# Redesigning a nanobody against HPr, one step at a time

The target is phosphocarrier protein HPr from Clostridiaceae, possibly one domain of it.

Target sequence: MVEWEYTIQDPEGLHARPASKLVMKAMKFSSDIRVSLYQNSADAKNILEVMALGAGRNDKILVRASGEDEEEALEAVKQVLAQENDLNP

The binder is a nanobody of 115 residues, numbered here straight along the chain.

Starting sequence: EVQLVESGGGLVQAGESLRLSCAASGSDFSRQIYGWYRQPPGKQREGVAAIGSGGKAFYAESVKGRFAISKANAKNTVYLQMNSLRPEDTAVYYCKVNVKIREYWGQGTQVTVSS

In silico complex, binder last:
């Protein structure tokens, strides 16, 4: 099990575009991937749950990956989320 | 111990409505994410709807405009109103709540829609 804390920089939060990119990337891995905010968590492979999490600007989320490919999964998620905050198309 | 109990399933004809209920016990989950999932015969479980702590709802495209998820926080219960039902909505419906690193599932309620 590996984890990473990240503070959302995007003014719109974890809205539809970055949420979709996260889900699409997470689905490529066999690991269980979770995004937590306070007492809530979302399965990173379910777009409905990720959207329902409601992570906004300045919210600190915890990303947790657990499985055979957990390190690769976490690294891929970091790249998706960090690149979205840079807004570097 | 967290328990989720679904009810309200049954056999209905196409075009009819059903309301599913999911009663949560073992803790106050009013601020948690709830979801409804379904498993059609011979297929994988798929997400149907989710509702966040602020009450904002999200839906699978296949049910958008026909299904509505809602919460009654005072009753610790989540509902799925299913209107204009179609035979392809036939499935076992499950509710789910996420609490930190854990997820909890109900046992499921069968919905069968005949043409």
């Amino acid at each position: 099990m590996v984890e990473w804390e990240y503070t959302i920089q995007d003014p719109e939060g974890l809205h539809a575009r970055p949420a979709s990119k996260l889900v699409m990337k997470a689905m490529k891995f066999s690991s269980d991937i979770r995004v937590s905010l306070y007492q809530n968590s979302a399965d990173a492979k379910n777009i409905l749950e990720v959207m329902a999490l409601g992570a906004g600007r300045n919210d600190k989320i915890l990303v947790r990956a657990s499985g055979e490919d957990e390190e690769e999964a976490l690294e891929a998620v970091k790249q998706v989320l960090a690149q979205e905050n840079d807004l570097n198309p | 111990e967290v328990q989720l109990v679904e009810s309200g399933g049954g056999l209905v004809q196409a075009g009819e409505s059903l309301r599913l209920s999911c009663a949560a016990s073992g803790s106050d989950f009013s601020r948690q994410i709830y979801g409804w999932y379904r498993q059609p015969p011979g297929k994988q479980r798929e997400g149907v709807a989710a509702i966040g702590s602020g009450g904002k709802a999200f839906y699978a495209e296949s049910v958008k405009g026909r299904f509505a998820i809602s919460k009654a926080n005072a009753k610790n219960t989540v509902y799925l109103q299913m209107n204009s039902l179609r035979p392809e909505d036939t499935a076992v419906y499950y509710c789910k709540v996420n609490v930190k690193i854990r997820e909890y599932w109900g046992q499921g309620t069968q919905v069968t829609v005949s043409s």

Every structure below is a model, and every verdict on binding rests on a computed judgement of the interface, not on a measurement; whether any of these designs really binds is unknown.

## CDR1 and CDR2 beside the target's helix

### Step 1

Problem: Two edits go into the starting design, which is the first working design. R31N changes CDR1, where the backbone of Arg31 hydrogen-bonds to the target's Asn40. G52F changes CDR2, where Gly52 makes only slight contact with the target's Ala52. Is it correct to say that this variant is predicted to outperform the working design?

Solution: Incorrect; it is predicted to underperform by a wide margin, and the working design stays as it is. The model cannot place the variant on the target with confidence, so no new contacts can be read. One possible reason is size: Phe52 puts a large ring where there was no side chain. R31N may share the blame.

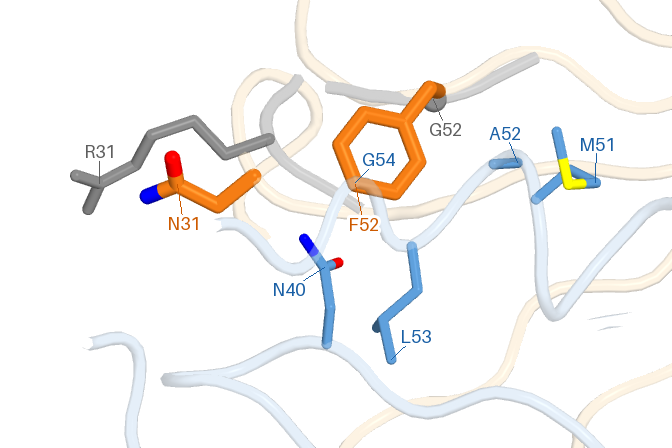
R31N and G52F near the target's Asn40, Met51, Ala52, Leu53 and Gly54, with old side chains gray, new ones orange and target residues blue, the variant laid onto the earlier pose. In every panel, a dashed line is a polar contact in that particular model; the text goes by what most predictions agree on, which may be fewer bonds.

### Step 2

Problem: G52D and S53R alter CDR2, and K96R alters CDR3. Gly52 grazes the target's Ala52, and Ser53 grazes Asn40 and Ala52. Lys96 rests against the target's Glu49 and forms a salt bridge with it. How is the binding outcome of this triple variant best characterised?

Solution: Binding is predicted to be severely impaired, and none of the edits is kept. Asp52 now lies against Ala52, the side chain of Arg53 hydrogen-bonds to Asn40, and the binder's Gln32 also bonds to Asn40. Arg96 keeps the salt bridge but sits close to the target's Arg34, while Phe58 loses its contact with Leu48. Repulsion between Arg96 and Arg34 is a plausible part of the cost.

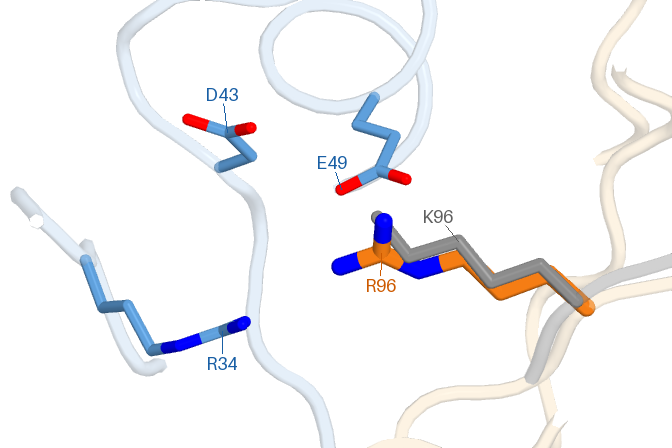
K96R near the target's Arg34, Asp43 and Glu49.

### Step 3

Problem: S53L and F58G both fall in CDR2. Ser53 has slight contact with the target's Asn40 and Ala52, while Phe58 lies against Leu48, Met51 and Ala52 on the helix. Does this pair improve the binder's predicted affinity for the target?

Solution: No, predicted affinity drops sharply, and the working design is unchanged. The model offers no trustworthy placement, so the new contacts stay unknown. The likely reason is that glycine has no side chain to replace the nonpolar surface Phe58 offers the helix, though S53L cannot be cleared.

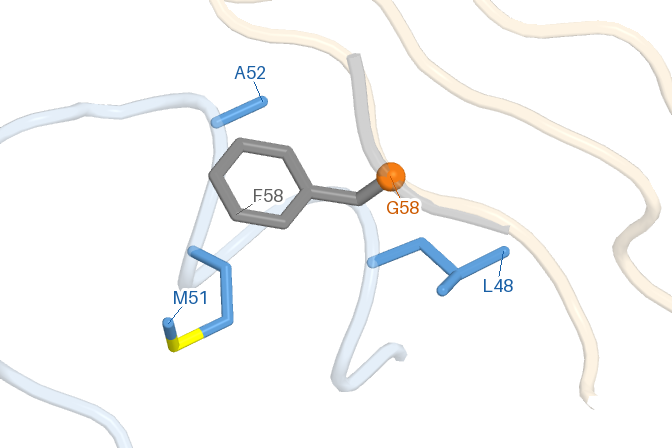
F58G near the target's Leu48, Met51 and Ala52, the variant laid onto the earlier pose.

## CDR3 across the target's strands

### Step 4

Problem: K96F and N98Q sit in CDR3. Lys96 pairs with the target's Glu49 through contact and a salt bridge. The side chain of Asn98 hydrogen-bonds to the backbone of the target's Ser41 and to Glu49, and also rests against Ser41. How does the variant bind compared with the working design?

Solution: It is predicted to bind far more weakly, so both edits are dropped. Again the model is unsure where the binder sits, and no contacts can be compared. Phenylalanine carries no charge to answer Glu49, which probably contributes; the share owed to N98Q is unknown.

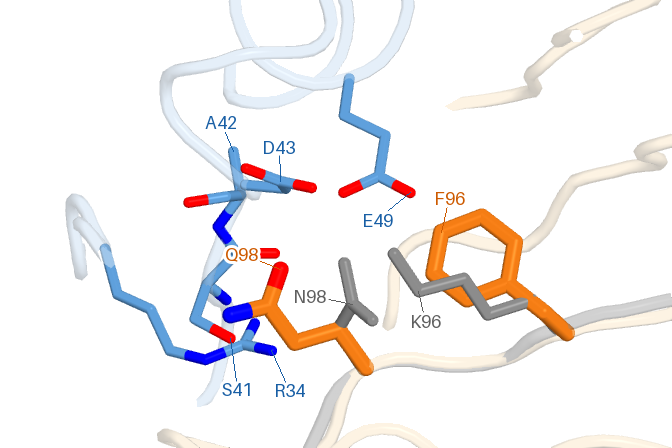
K96F and N98Q near the target's Arg34, Ser41, Ala42, Asp43 and Glu49, the variant laid onto the earlier pose.

### Step 5

Problem: V99A and I101E come next, also in CDR3. Val99 only brushes the target's Gln39, and Ile101 lies against the target's Arg64. Is it correct to say that this pair is predicted to outperform the working design?

Solution: Correct; it is predicted to be better, and both edits are carried forward. The backbone of Ala99 now hydrogen-bonds to Ser41, taking over from the backbone of Lys100. Glu101 has no lasting contact with the target, so the contacts explain the gain only in part. An acid may simply suit the neighbourhood of Arg64 better than a nonpolar side chain does.

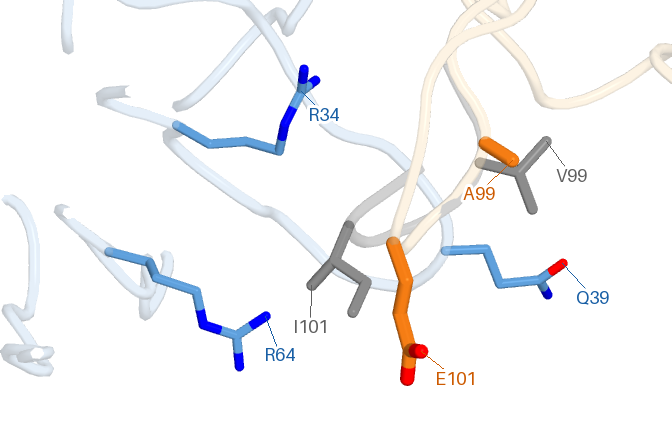
V99A and I101E near the target's Arg34, Gln39 and Arg64.

### Step 6

Problem: Q32R in CDR1 joins N98S and A99I in CDR3. In the working design Gln32 grazes the target's Gln39 and Asn40. Asn98 holds the backbone of Ser41 and the side chain of Glu49, and the backbone of Ala99 bonds to Ser41. What is the binding outcome?

Solution: Predicted binding is essentially unchanged, and the working design stays. Arg32 hydrogen-bonds to Gln39, Ser98 bonds to Arg34 instead of its old partners, and Ile99 has only slight contact. Glu101 now forms a salt bridge with Arg64, and the backbone of Lys100 bonds to Ser41, but the backbone of Ile33 lets go of Asn40. Gains and losses may roughly cancel.

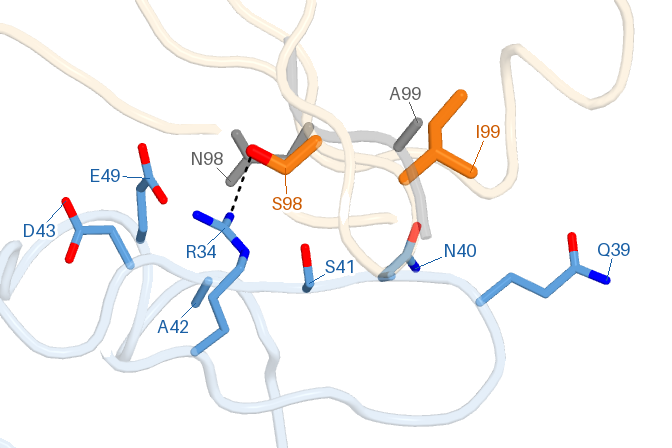
N98S and A99I near the target's Arg34, Gln39, Asn40, Ser41, Ala42, Asp43 and Glu49.

## Where CDR1 and CDR2 meet CDR3

### Step 7

Problem: Q32F and S53R replace two residues with light contacts: Gln32 with the target's Gln39 and Asn40, Ser53 with Asn40. Is this variant expected to gain affinity?

Solution: No, predicted affinity falls steeply, and neither edit is kept. Phe32 still only skims Gln39 and Asn40, and Arg53 skims Tyr38 and Asn40. Arg31 moves against Gln39, while Lys100 loses its contact there. An aromatic ring is a poor match for the polar Gln39 and Asn40, which may explain some of the loss.

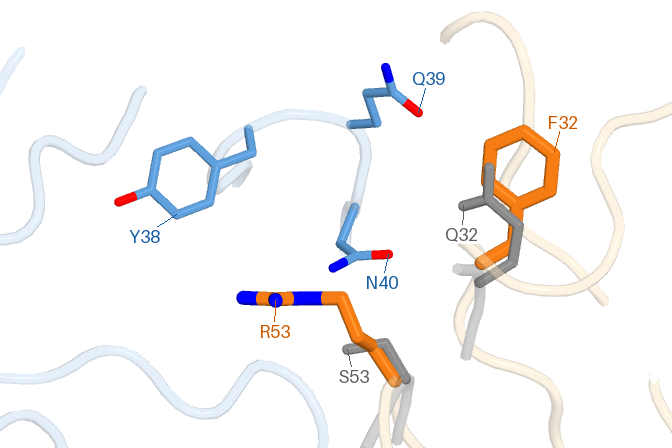
Q32F and S53R near the target's Tyr38, Gln39 and Asn40.

### Step 8

Problem: N98S and A99I return, this time with Gln32 left in place. Asn98 still bonds to the backbone of Ser41 and to Glu49, and the backbone of Ala99 to Ser41. How does this variant bind compared with the working design?

Solution: It is predicted to bind more weakly, and the working design stands. Ser98 rests against Ser41 but loses both of Asn98's hydrogen bonds, and Ile99 only grazes Gln39 and Ser41. The backbone of Lys100 picks up Ser41, Tyr37 settles against Glu49, and Ile33 loses its bond to Asn40. Step 6 differs only by Q32R and holds level, so Arg32 seems to help in this company.

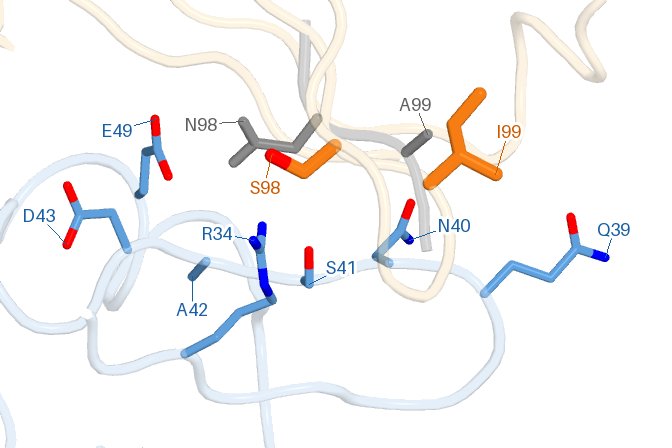
N98S and A99I near the target's Arg34, Gln39, Asn40, Ser41, Ala42, Asp43 and Glu49.

### Step 9

Problem: Q32R is now paired with A99Q. Gln32 touches the target's Gln39 and Asn40 lightly, and the backbone of Ala99 bonds to Ser41. Is it correct to say that the pair is predicted to outperform the working design?

Solution: Incorrect; it is predicted to underperform, and both edits are set aside. Arg32 hydrogen-bonds to Gln39 and Asn40, and Glu101 forms a salt bridge with Arg64. Yet Gln99 finds no lasting contact, Ile33 loses its bond to Asn40, and Lys100 leaves Gln39. A polar side chain without a partner at position 99 may be the cost, though the pair is not separated.

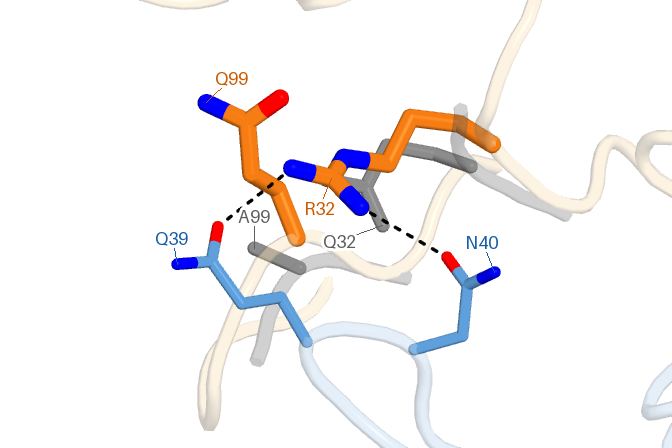
Q32R and A99Q near the target's Gln39 and Asn40.

### Step 10

Problem: G52N and S53A alter CDR2, and N98S alters CDR3. Gly52 grazes the target's Ala52, Ser53 grazes Asn40, and Asn98 bonds to Glu49 and the backbone of Ser41. How should the outcome be characterised?

Solution: Binding is predicted to be impaired, and the working design stays. Asn52 rests against Ala52 and its side chain bonds to that residue's backbone. Ala53 has no steady contact. Ser98 keeps a bond to Glu49 and pairs with Ser41 backbone to backbone. These contacts look respectable and do not explain the drop.

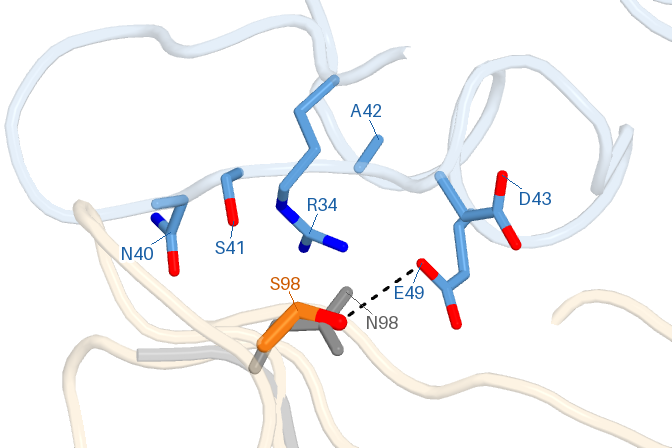
N98S near the target's Arg34, Asn40, Ser41, Ala42, Asp43 and Glu49.

### Step 11

Problem: G52R and A99R place a long, charged side chain in each of CDR2 and CDR3. Gly52 barely reaches the target's Ala52, while the backbone of Ala99 bonds to Ser41. Does predicted affinity improve?

Solution: No, it drops, and neither edit is adopted. The side chain of Arg52 bonds to the backbone of Met51 and Ala52, Arg99 brushes Gln39, the backbone of Lys100 takes up Ser41, and Glu101 forms a salt bridge with Arg64. The only listed loss besides Ala99's bond is Ile33's bond to Asn40. On balance, the contacts leave the result unexplained.

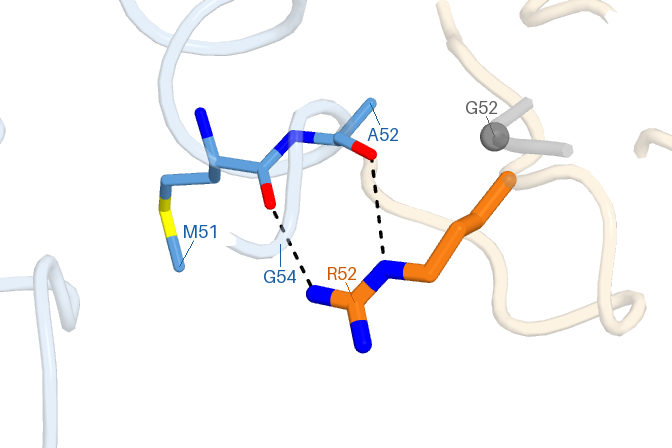
G52R near the target's Met51, Ala52 and Gly54.

## Across all three loops

### Step 12

Problem: S53A and K56R in CDR2 are joined by K100L in CDR3. Ser53 grazes the target's Asn40, Lys56 has no steady contact, and Lys100 lies against Gln39. How does this variant bind relative to the working design?

Solution: It is predicted to bind much more weakly, and nothing is carried forward. Ala53 and Arg56 have no steady contact, Leu100 merely grazes Gln39 and Ser41, and Lys96 no longer rests against Glu49. A looser CDR3 is a reasonable suspicion, but no single edit can be blamed.

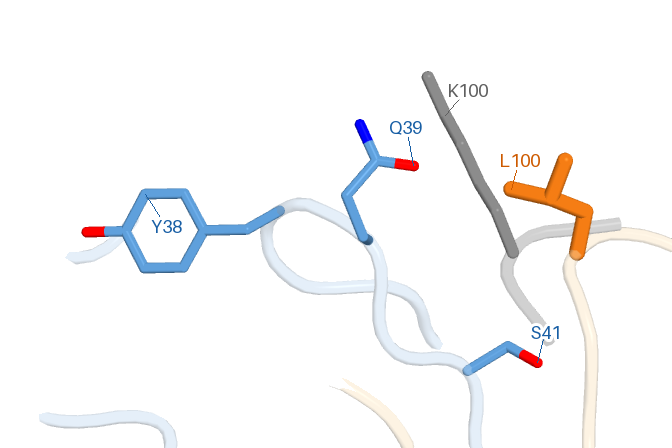
K100L near the target's Tyr38, Gln39 and Ser41.

### Step 13

Problem: Q32L and N98Y exchange two polar side chains. Gln32 has slight contact with the target's Gln39 and Asn40; Asn98 bonds to Glu49 and the backbone of Ser41. Is it correct to say that this variant is predicted to outperform the working design?

Solution: Incorrect; it is predicted to fall far short, and the working design is kept. Leu32 only grazes Asn40. Tyr98 lies against Arg34 and Ser41 without Asn98's hydrogen bonds. Contacts also disappear between Tyr37 and Asn46, between Lys96 and Glu49, and between the backbone of Ala99 and Ser41. Tyr98's bulk may disturb its surroundings, with Q32L a possible accomplice.

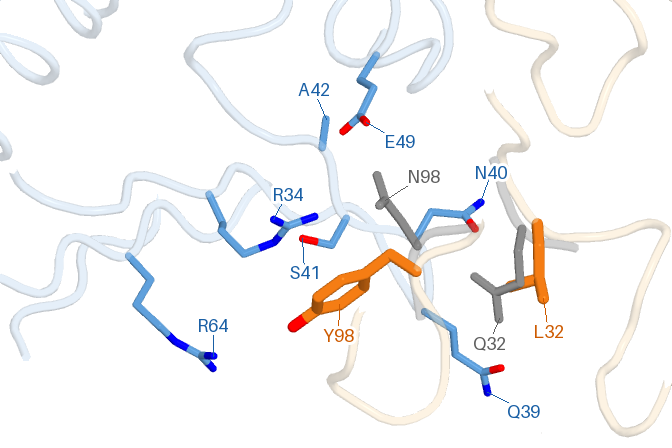
Q32L and N98Y near the target's Arg34, Gln39, Asn40, Ser41, Ala42, Glu49 and Arg64.

### Step 14

Problem: I33L, F58L and K96F touch all three loops. Ile33 lies against the target's Asn40, Ala52 and Leu53, and its backbone bonds to Asn40. Phe58 covers Met51 and Ala52, and Lys96 forms a salt bridge with Glu49. What outcome is predicted?

Solution: Severely impaired binding, so all three edits are discarded. The model does not settle on a reliable placement, and the new contacts cannot be judged. As in step 4, K96F removes the charge facing Glu49, a likely contributor; the two leucines are not tested apart from it.

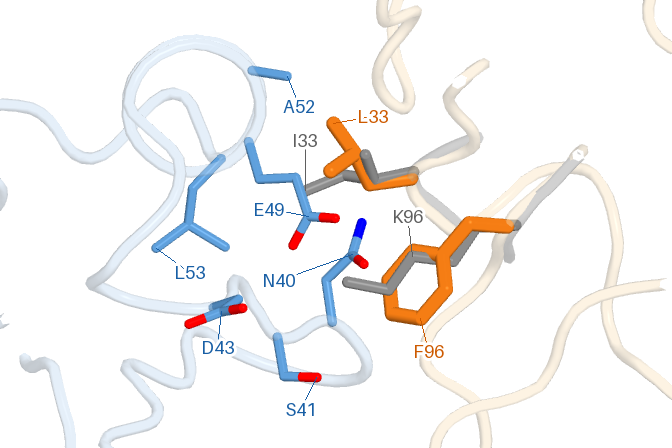
I33L and K96F near the target's Asn40, Ser41, Asp43, Glu49, Ala52 and Leu53, the variant laid onto the earlier pose.

### Step 15

Problem: Y59L in CDR2 accompanies N98T and K100R in CDR3. Tyr59 skims the target's Leu48, Asn98 bonds to Glu49 and the backbone of Ser41, and Lys100 lies against Gln39. Is affinity expected to improve?

Solution: No, predicted affinity drops heavily, and the working design remains. Leu59 still skims Leu48. Thr98 keeps the bond to the backbone of Ser41 but loses Glu49. Arg100 stays against Gln39 and adds a backbone-to-backbone bond. So much survives that the contacts do not account for the size of the fall.

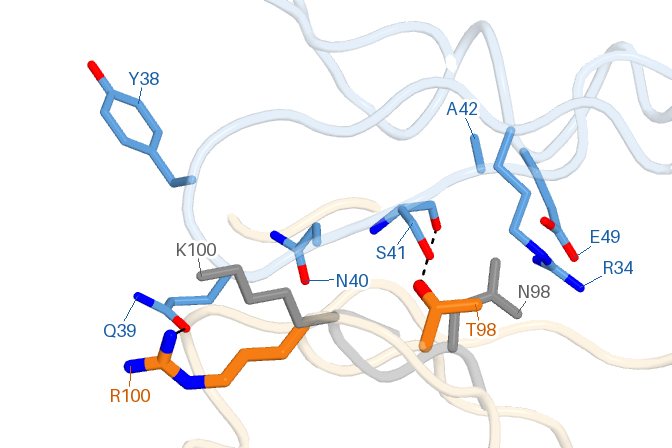
N98T and K100R near the target's Arg34, Tyr38, Gln39, Asn40, Ser41, Ala42 and Glu49.

### Step 16

Problem: Q32R, A99I and K100L are combined. Gln32 touches the target's Gln39 and Asn40 lightly, the backbone of Ala99 bonds to Ser41, and Lys100 lies against Gln39. How does the variant bind compared with the working design?

Solution: It is predicted to bind more tightly, and all three edits are carried forward. Arg32 and Ile99 make only slight contact, with Asn40 and Gln39 respectively. Leu100 rests against Gln39, and its backbone bonds to Gln39 and Ser41. Glu101 lies against Arg64 and forms a salt bridge with it, while Ile33 loses its bond to Asn40. The attraction of opposite charges at Arg64 probably helps. K100L also appears in step 12, where the outcome is poor, so its value seems to depend on its companions.

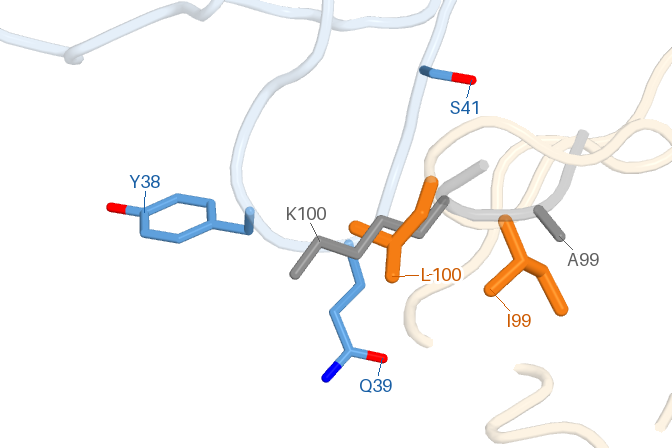
A99I and K100L near the target's Tyr38, Gln39 and Ser41.

### Step 17

Problem: G52N and N98S are tried on the new working design. Gly52 grazes the target's Ala52, and Asn98 bonds to Glu49 and the backbone of Ser41. Is it correct to say that this pair is predicted to outperform it?

Solution: Incorrect; it is predicted to underperform, and neither edit is kept. Asn52 rests against Ala52. Ser98 stays against Ser41 and bonds to Arg34, but gives up Asn98's two hydrogen bonds, which may be what costs it.

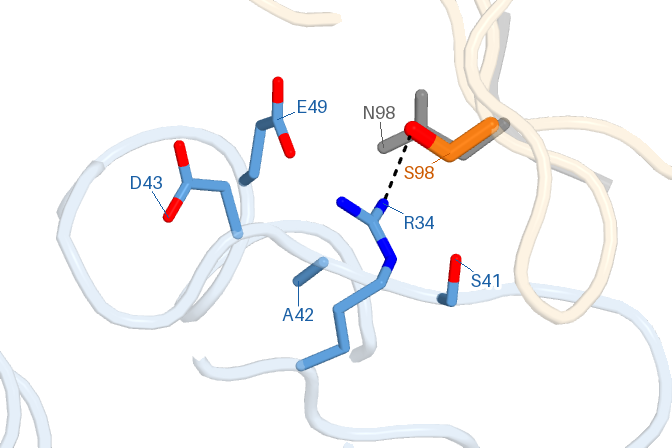
N98S near the target's Arg34, Ser41, Ala42, Asp43 and Glu49.

## The whole interface

The best design overall is the one from step 16. It differs from the start by Q32R, V99I, K100L and I101E, and is predicted to bind far better than the starting design.

Final sequence: EVQLVESGGGLVQAGESLRLSCAASGSDFSRRIYGWYRQPPGKQREGVAAIGSGGKAFYAESVKGRFAISKANAKNTVYLQMNSLRPEDTAVYYCKVNILEREYWGQGTQVTVSS

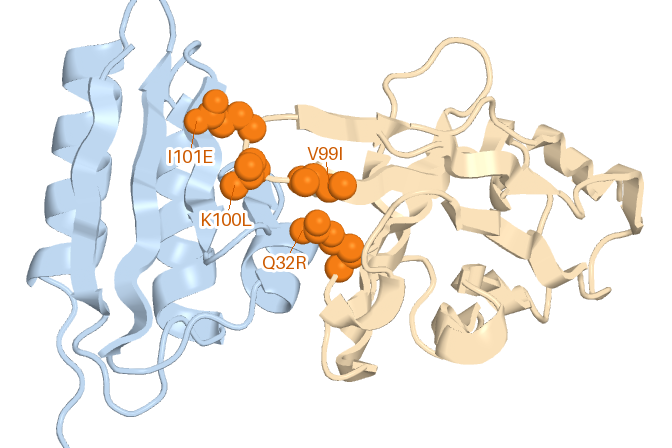
The whole final complex, with the target pale blue, the binder pale orange and the side chains that differ from the start, at Q32R, V99I, K100L and I101E, as orange spheres.

## What this target wants from a binder

The predictions favor a binder that matches charge on one side and nonpolar surface on the other. The target's Glu49 calls for a positive side chain, and Lys96 serves it best here: arginine and phenylalanine at 96 appear only in variants that fall far behind. The target's Arg64 and Arg34 favor acids, supplied by Glu101 and Glu103.

Against the helix, at Met51, Ala52 and Leu53, the predictions favor keeping Ile33 and Phe58. Variants with glycine or leucine at 58, or leucine at 33, do far worse, always in company with other edits. Position 52 is best left as glycine, since every variant that fills it loses ground, even when it gains contacts. Ser53 is also best kept, though its edits are never tested alone.

Asn98 is worth protecting for its bonds to Glu49 and the backbone of Ser41. No replacement there beats the working design, though serine once holds level. At 32, arginine is the best-supported choice, while phenylalanine and leucine appear only in large losses. At 99, small or nonpolar residues fare better than glutamine or arginine. Leu100 belongs to the best design, but its benefit is shown only alongside Arg32 and Ile99.

The thing to avoid is judging an edit by contact count alone: several variants here gain hydrogen bonds and are still predicted to bind more weakly.